Biochemist: The site takes in a tryptophan at the very end of the target's chain, just after an aspartate. The target is a DUF5713 family protein from Xylella taiwanensis, or possibly one domain of it: MHAIFKPTLSPAAPPPPPPREPPVPIQDEQVRHYPFLSEMYADPYFPNGLVDRARGILIRLCEQIEAQRPADLDGLYVLTHEATEEFNALTLVFEQHGSAIETVARNCIAADFAFIAKAYGYQAETEAMIENSDW

The starting design is a 92-residue minibinder: GEPPANITISVEPITVSVSIKGENATMTINVPEELSVKEAKKRLYKIIKKLKEYEDEYPILRKLVFLLKLMVVLELFPTKGEQIIKASLNNQ

The two are predicted to dock like this:
């Protein structure tokens, strides 16, 4: 007994869509709606996929601040320096794709670091938060 | 030929020296053994930032700086003594 049946399906369907985006854990309303890296998204010099990765760094920083609630600037700077190192690594990827984290991008990123610190109530200096940047 | 150049950048106690001759360049990195990896990375990032100011004048520096950045990000630099990186415009 051979029950081999040809599928009646259309030509091979595309792979299923990725799972829906995970819930955003950020609770702060000002941060949830903030348009991170908007000037980089607006400029075609910066590939959108790489800017997405940069935005992910900032979102994770916000998540860490909310989860840990650093008691002082030293605690905050541990987190911002970790995020800055992720940006250092990302500069290599931008350069490989014919782009760069240059002055415009640096100012955009630094402004968003400043926004994050202010949104969570820290009186942080921007240059201290990104002290370990190579950009 | 092209003029030779020597560039030295220090962020205490780390010193990076670059010697450029024609289409060849050599970068020497001296990291004291007493620095932790984390403290060495902080200083090397600052040195990288200063070296980038010379890249327009000496395009071969782009290759050396890229290699240094890669070493720092991946923590592939030895924690002891002098390191030497070489680059050439006519080969990789």
């Amino acid at each position: 007994m051979h029950a081999i049946f040809k599928p009646t399906l259309s030509p091979a369907a595309p792979p299923p869509p990725p799972p829906r985006e995970p819930p955003v854990p950020i609770q702060d309303e000002q941060v949830r709606h903030y348009p991170f890296l908007s000037e980089m998204y607006a400029d075609p010099y910066f590939p959108n996929g790489l800017v997405d990765r940069a935005r992910g760094i900032l979102i994770r920083l916000c998540e860490q601040i909310e989860a840990q609630r650093p008691a002082d600037l030293d605690g905050l700077y541990v987190l911002t320096h970790e995020a800055t190192e992720e940006f250092n690594a990302l500069t290599l990827v931008f350069e490989q794709h014919g782009s760069a984290i240059e002055t415009v991008a640096r100012n955009c990123i630094a402004a968003d670091f400043a926004f994050i610190a202010k949104a969570y109530g820290y009186q942080a200096e921007t240059e201290a938060m990104i002290e370990n940047s190579d950009w | 030929g092209e003029p030779p150049a020597n560039i030295t950048i220090s962020v205490e106690p780390i010193t990076v020296s670059v010697s450029i001759k024609g289409e060849n360049a050599t970068m020497t990195i001296n990291v004291p053994e007493e620095l932790s990896v984390k403290e060495a990375k902080k200083r090397l990032y600052k040195i990288i930032k200063k070296l980038k100011e010379y890249e327009d004048e000496y395009p071969i520096l782009r290759k050396l700086v890229f290699l240094l950045k890669l070493m720092v990000v991946l923590e592939l630099f030895p924690t002891k003594g002098e390191q030497i990186i070489k680059a050439s415009l006519n080969n990789q």

How do they meet?

Structural biologist: The binder's first helix faces target Glu85 and the tail around Asp134, while its second lies against target Ala89 to Gln96. All structures and outcomes here are computed predictions, untested by experiment.

Biochemist: I need a binder at least as good as the start. Does K41A with L70M clear that bar?

Structural biologist: No, it is predicted to fall far short. Binder Lys41 forms a salt bridge with target Glu85, and Leu70 rests against target Leu92. The variant has no reliable placement on the target, and either mutation could be responsible.

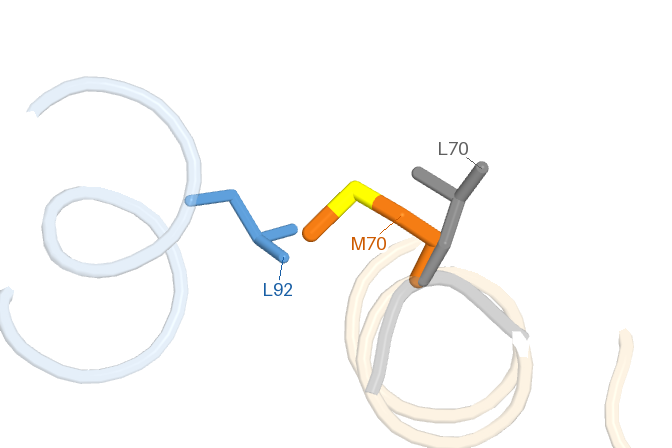
L70M by target Leu92, overlaid on the earlier pose, with the old side chain gray, the new one orange and target residues blue. Here and below, any dashes link polar atoms that lie close in one sampled model; the text goes by what most predictions agree on, which may be fewer bonds.

Biochemist: Is V73L harmful or helpful?

Structural biologist: Helpful, by prediction, so we keep it. Val73, on the second helix, touches target Ala89 and Leu92; leucine touches only Ala89. Meanwhile, binder Tyr45 gains a hydrogen bond to target Glu85, and Lys49 settles against target Asp134. The longer side chain may seat the first helix better.

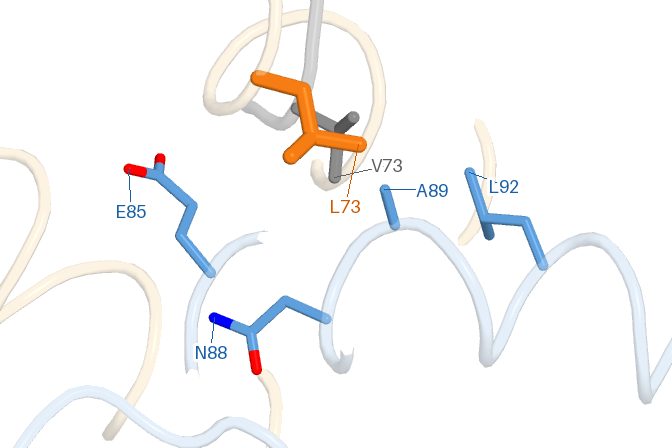
V73L with target Glu85, Asn88, Ala89 and Leu92.

Biochemist: Does K41A alone make the association less stable?

Structural biologist: Yes, much less stable in the prediction. Alanine cannot make the first helix's salt bridge to target Glu85, and no dependable pose emerges. That acid seems to need a positive partner.

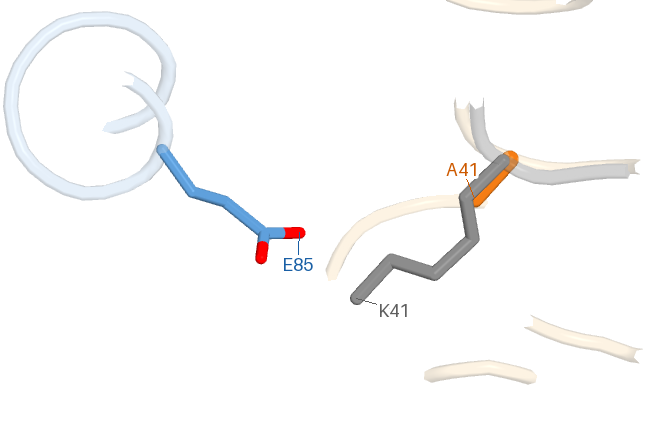
K41A by target Glu85, overlaid on the earlier pose.

Biochemist: Does K69F match the best design so far?

Structural biologist: No, its predicted showing is far poorer. Lys69, on the second helix, hydrogen-bonds to target Thr91 and lies along Leu92. Phenylalanine offers a greasy surface but no hydrogen-bond donor, which may be why the placement becomes uncertain.

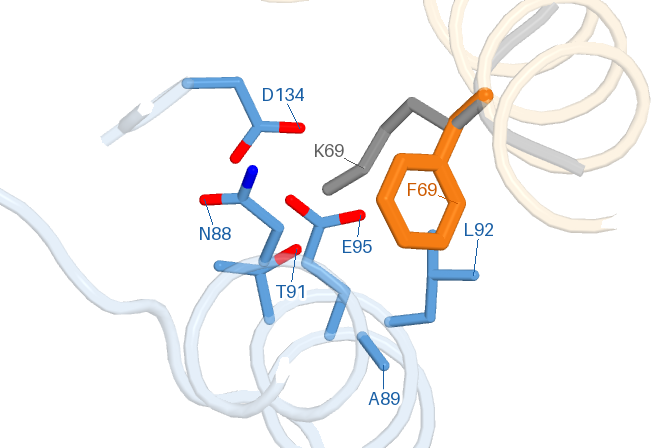
K69F by target Thr91, Leu92 and Glu95, overlaid on the earlier pose.

Biochemist: Does K49N help or harm?

Structural biologist: It is predicted to do great harm, leaving no clear binding mode. Lys49, on the first helix, sits near the like-charged target Arg106, but also presses against Asp134. Asparagine removes the repulsion, yet is probably too short to keep that hold on the tail.

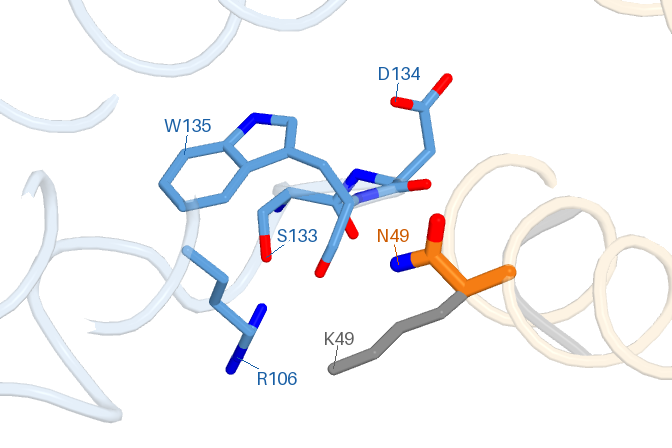
K49N by target Arg106, Ser133 and Asp134, overlaid on the earlier pose.

Biochemist: Does K52Y destabilize the complex?

Structural biologist: Yes, severely, as modelled. Lys52, further along the first helix, makes a salt bridge to target Glu95 and a hydrogen bond to the backbone of Asp134. The tyrosine variant finds no convincing pose, perhaps because a neutral, rigid ring cannot link those two spots.

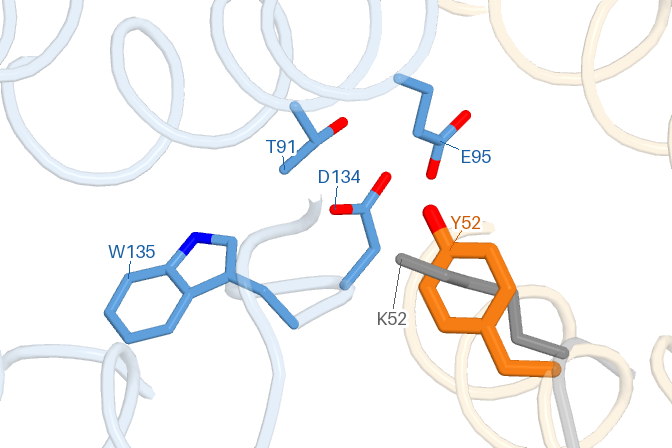
K52Y by target Glu95, Asp134 and Trp135, overlaid on the earlier pose.

Biochemist: Does Y45R clear the bar?

Structural biologist: Yes, it is predicted to surpass it, and it carries forward. Binder Tyr45 hydrogen-bonds to target Glu85 and touches Asn88, Asn132 and Asp134. Arginine makes a salt bridge to Glu85 and still leans on Asp134. Binder Lys49 gains a hydrogen bond to target Ser133, and Lys69 reaches Asp134, while Lys41 and Lys42 lose their salt bridges to target Glu85 and Glu131. Arg45 apparently takes over as Glu85's positive partner.

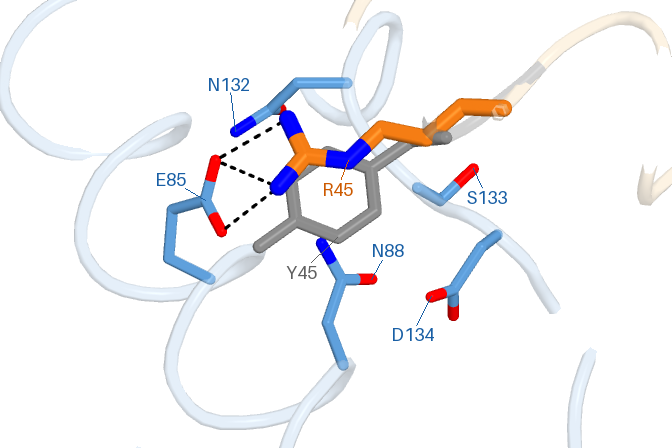
Y45R with target Glu85, Asn88, Asn132 and Asp134.

Biochemist: Are S17D and V31T together harmful or helpful?

Structural biologist: Helpful, the prediction says, and both stay. Binder position 17 is in the second strand and 31 in a loop. Neither touches the target consistently, before or after, so contacts explain nothing here, and neither mutation can be credited alone.

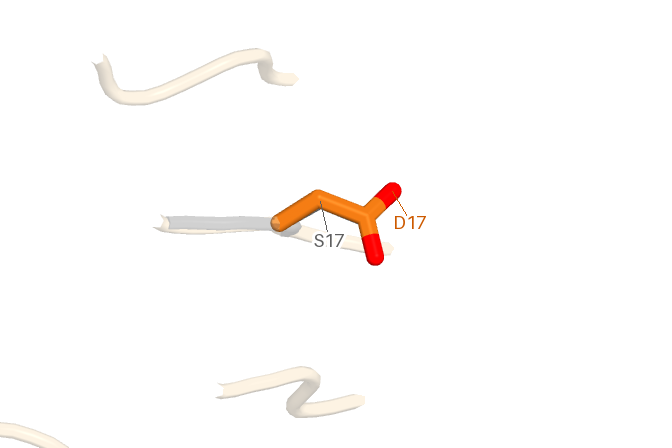
S17D, with the old binder overlaid on the new pose and no target residue near enough to draw.

Biochemist: Does K69R weaken the association?

Structural biologist: Yes, it is expected to weaken. Arginine keeps the lysine's hydrogen bond to target Thr91, contact with Leu92 and salt bridge to Glu95, but loses touch with Asp134. The binder shifts, and its Arg45 gains a hydrogen bond to the backbone of target Asn132. The broader tip may fit less well between the target's helix and tail.

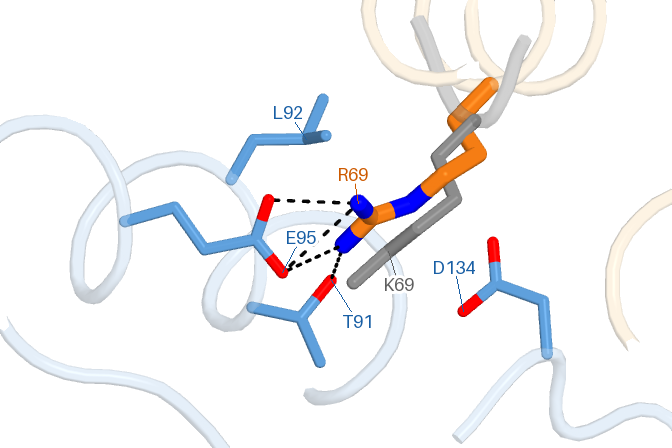
K69R with target Thr91, Leu92, Glu95 and Asp134.

Biochemist: Is the L76P variant at least as good as the best design so far?

Structural biologist: No, it is predicted to be far worse. Neither residue in this binder loop holds on to the target, and Arg45 even gains contact with target Asn132. Proline may distort the backbone beyond the second helix, but the contacts do not account for the drop.

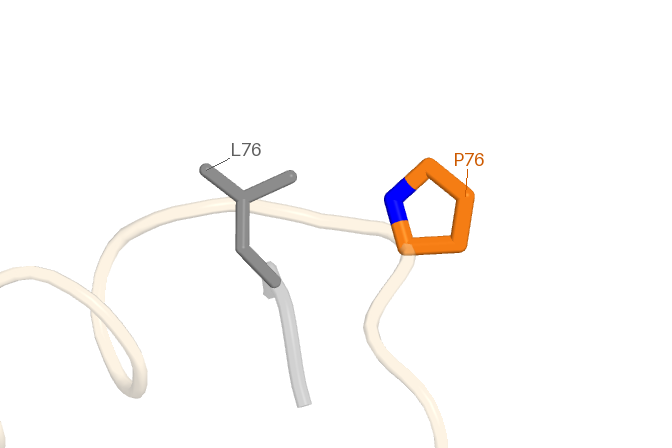
L76P, with the old binder overlaid on the new pose and no target residue near enough to draw.

Biochemist: Do F66V and K69I help or hurt?

Structural biologist: They hurt badly in the prediction, which yields no trustworthy pose. Phe66, on the second helix, covers target Leu92, Glu95 and Gln96. Valine has much less surface to offer, and isoleucine cannot make Lys69's polar bonds. Either loss might be enough.

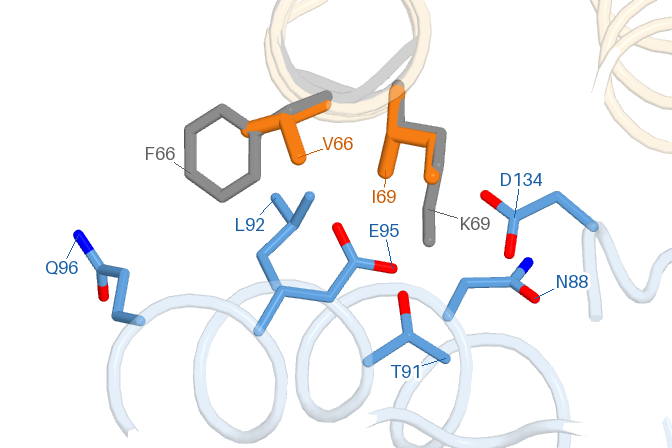
F66V and K69I by target Thr91, Leu92, Glu95 and Gln96, overlaid on the earlier pose.

Biochemist: Does F66L with L70Y make the complex less stable?

Structural biologist: Yes, the computed loss is large. Leu66 only grazes the patch that phenylalanine covers. Tyr70 keeps the contact with target Leu92 and adds a hydrogen bond to Gln96. The binder shifts: its Arg62 pairs with target Glu95 as Lys69 lets go, and Leu73 leaves target Ala89. Moving the ring along the helix seems to unseat it, though the two effects cannot be separated.

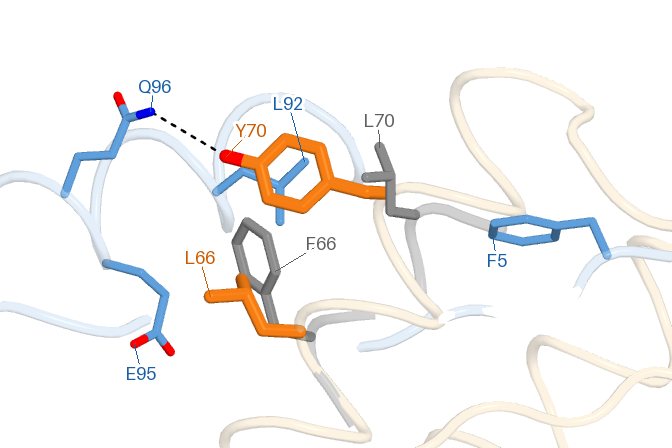
F66L and L70Y with target Phe5, Leu92, Glu95 and Gln96.

Biochemist: Does R45K meet the standard?

Structural biologist: No, it is predicted to miss by a long way, with no settled pose. Lysine keeps the charge, but may lack the broad, flat end with which binder Arg45 spans target Glu85 and Asp134. Tyrosine also has a flat end and reaches both, so shape probably matters alongside charge.

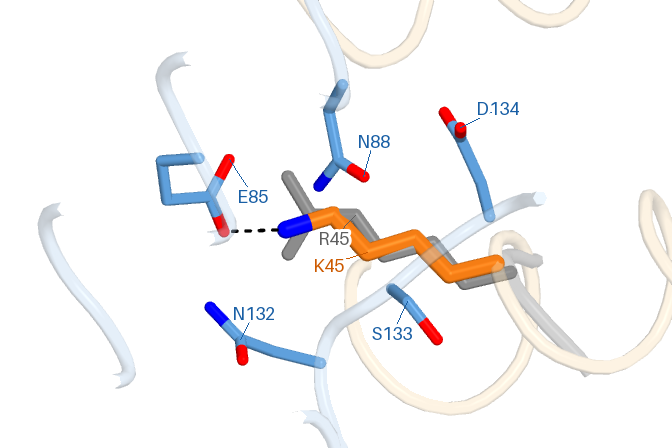
R45K with target Glu85, Asn88 and Asp134.

Biochemist: Is K52A with L76Y harmful or helpful?

Structural biologist: Very harmful, as modelled. Binder Lys52 now hydrogen-bonds to the backbone of target Ile101, whereas alanine makes no lasting contact. Position 76 has none with either side chain. The pose moves, and binder Lys69 loses target Thr91, although Arg45 gains Asn132. Losing Lys52 is a plausible cause, but the loop mutation could contribute.

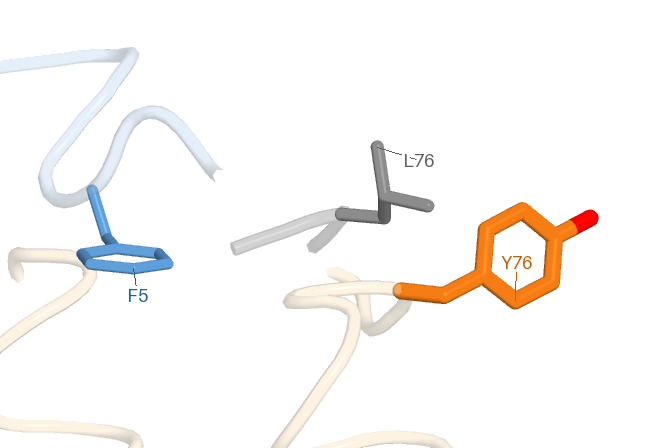
L76Y with target Phe5.

Biochemist: Do I48R and K49H loosen the association?

Structural biologist: Yes, greatly, by prediction, and the placement becomes doubtful. Both positions on the first helix press on target Asp134, and Lys49 also hydrogen-bonds to the side chain and backbone of Ser133. Histidine may not reach, and arginine adds charge near target Arg106, but neither can be singled out.

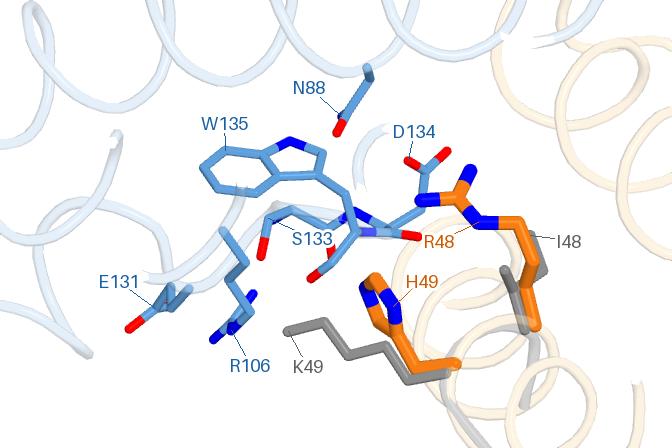
I48R and K49H by target Arg106, Ser133 and Asp134, overlaid on the earlier pose.

Biochemist: Does K69N with L76A clear the bar?

Structural biologist: No, it is predicted to land far below, without a credible pose. Asparagine is polar, but probably too short to span target Thr91, Glu95 and Asp134 as binder Lys69 does, and it has no charge. The share due to Ala76 in the loop is unknown.

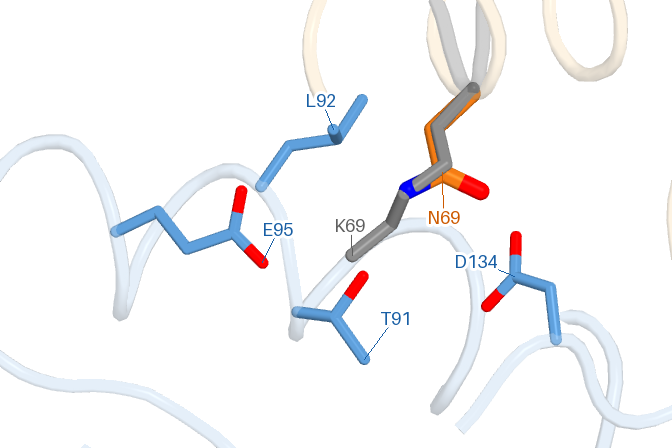
K69N by target Thr91, Glu95 and Asp134, overlaid on the earlier pose.

Biochemist: Does I48Q help or harm?

Structural biologist: The predicted harm is large. Binder Ile48 sits against target Asp134, and with glutamine no firm pose remains. Even beside an acid, a branched hydrophobic side chain seems preferable, perhaps as a ledge for the tail or as support for the binder's own fold.

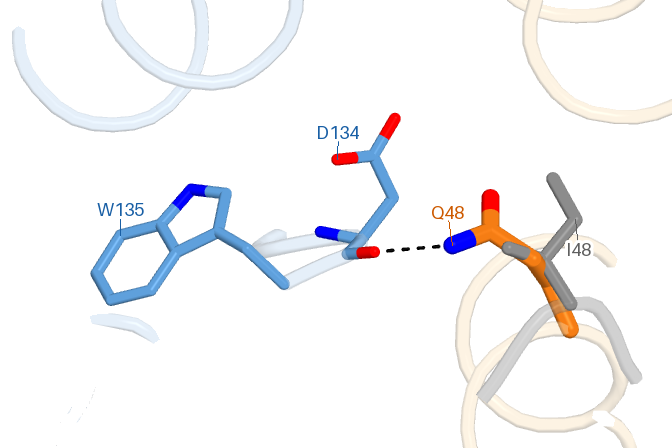
I48Q with target Asp134 and Trp135.

Biochemist: On the present background, does K69F make the association less stable?

Structural biologist: Yes, again much less stable in the prediction, with no reliable pose. Binder Lys69 now engages target Glu95 and Asp134 as well as Thr91 and Leu92, and an uncharged ring seems a poor substitute between two acids.

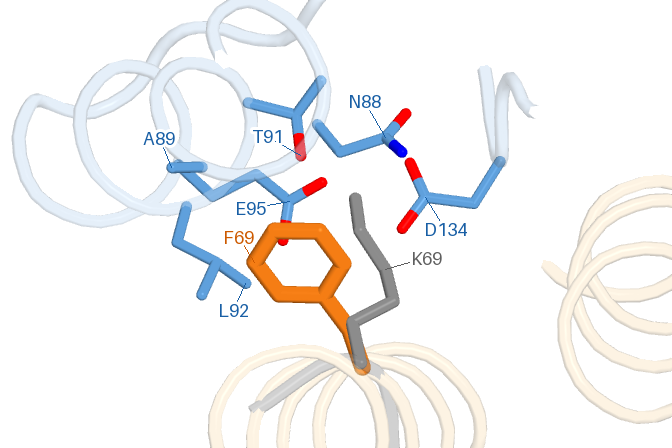
K69F by target Thr91, Leu92, Glu95 and Asp134, overlaid on the earlier pose.

Biochemist: Which design is best overall?

Structural biologist: The one carrying S17D, V31T, Y45R and V73L. It is predicted to be far better than the start, with a confidently modelled interface: GEPPANITISVEPITVDVSIKGENATMTINTPEELSVKEAKKRLRKIIKKLKEYEDEYPILRKLVFLLKLMVLLELFPTKGEQIIKASLNNQ

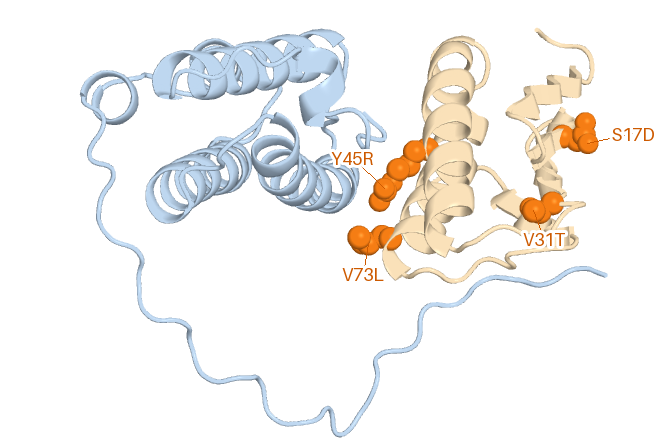
The final complex, with the target pale blue, the binder pale orange and side chains that differ from the start as orange spheres.

Biochemist: So what does this target want from a binder?

Structural biologist: The predictions favor long, positive side chains around its acids, backed by hydrophobic packing. On the binder's first helix, that means Arg45 for target Glu85, Ile48 against Asp134, Lys49 for Ser133 and Asp134, and Lys52 for the backbone of Ile101. On the second, they favor Lys69 among target Thr91, Leu92, Glu95 and Asp134, and Leu73 on Ala89. Phe66 and Leu70 cover target Leu92, though they are only ever changed alongside another position.

They disfavor leaving target Glu85 without a positive partner, shortening binder Lys49, placing rings at 52 or 69, and putting glutamine at 48 or proline at 76. Even exchanging lysine and arginine at 45 or 69 is predicted to cost, so each side chain appears to need a particular shape as well as its charge.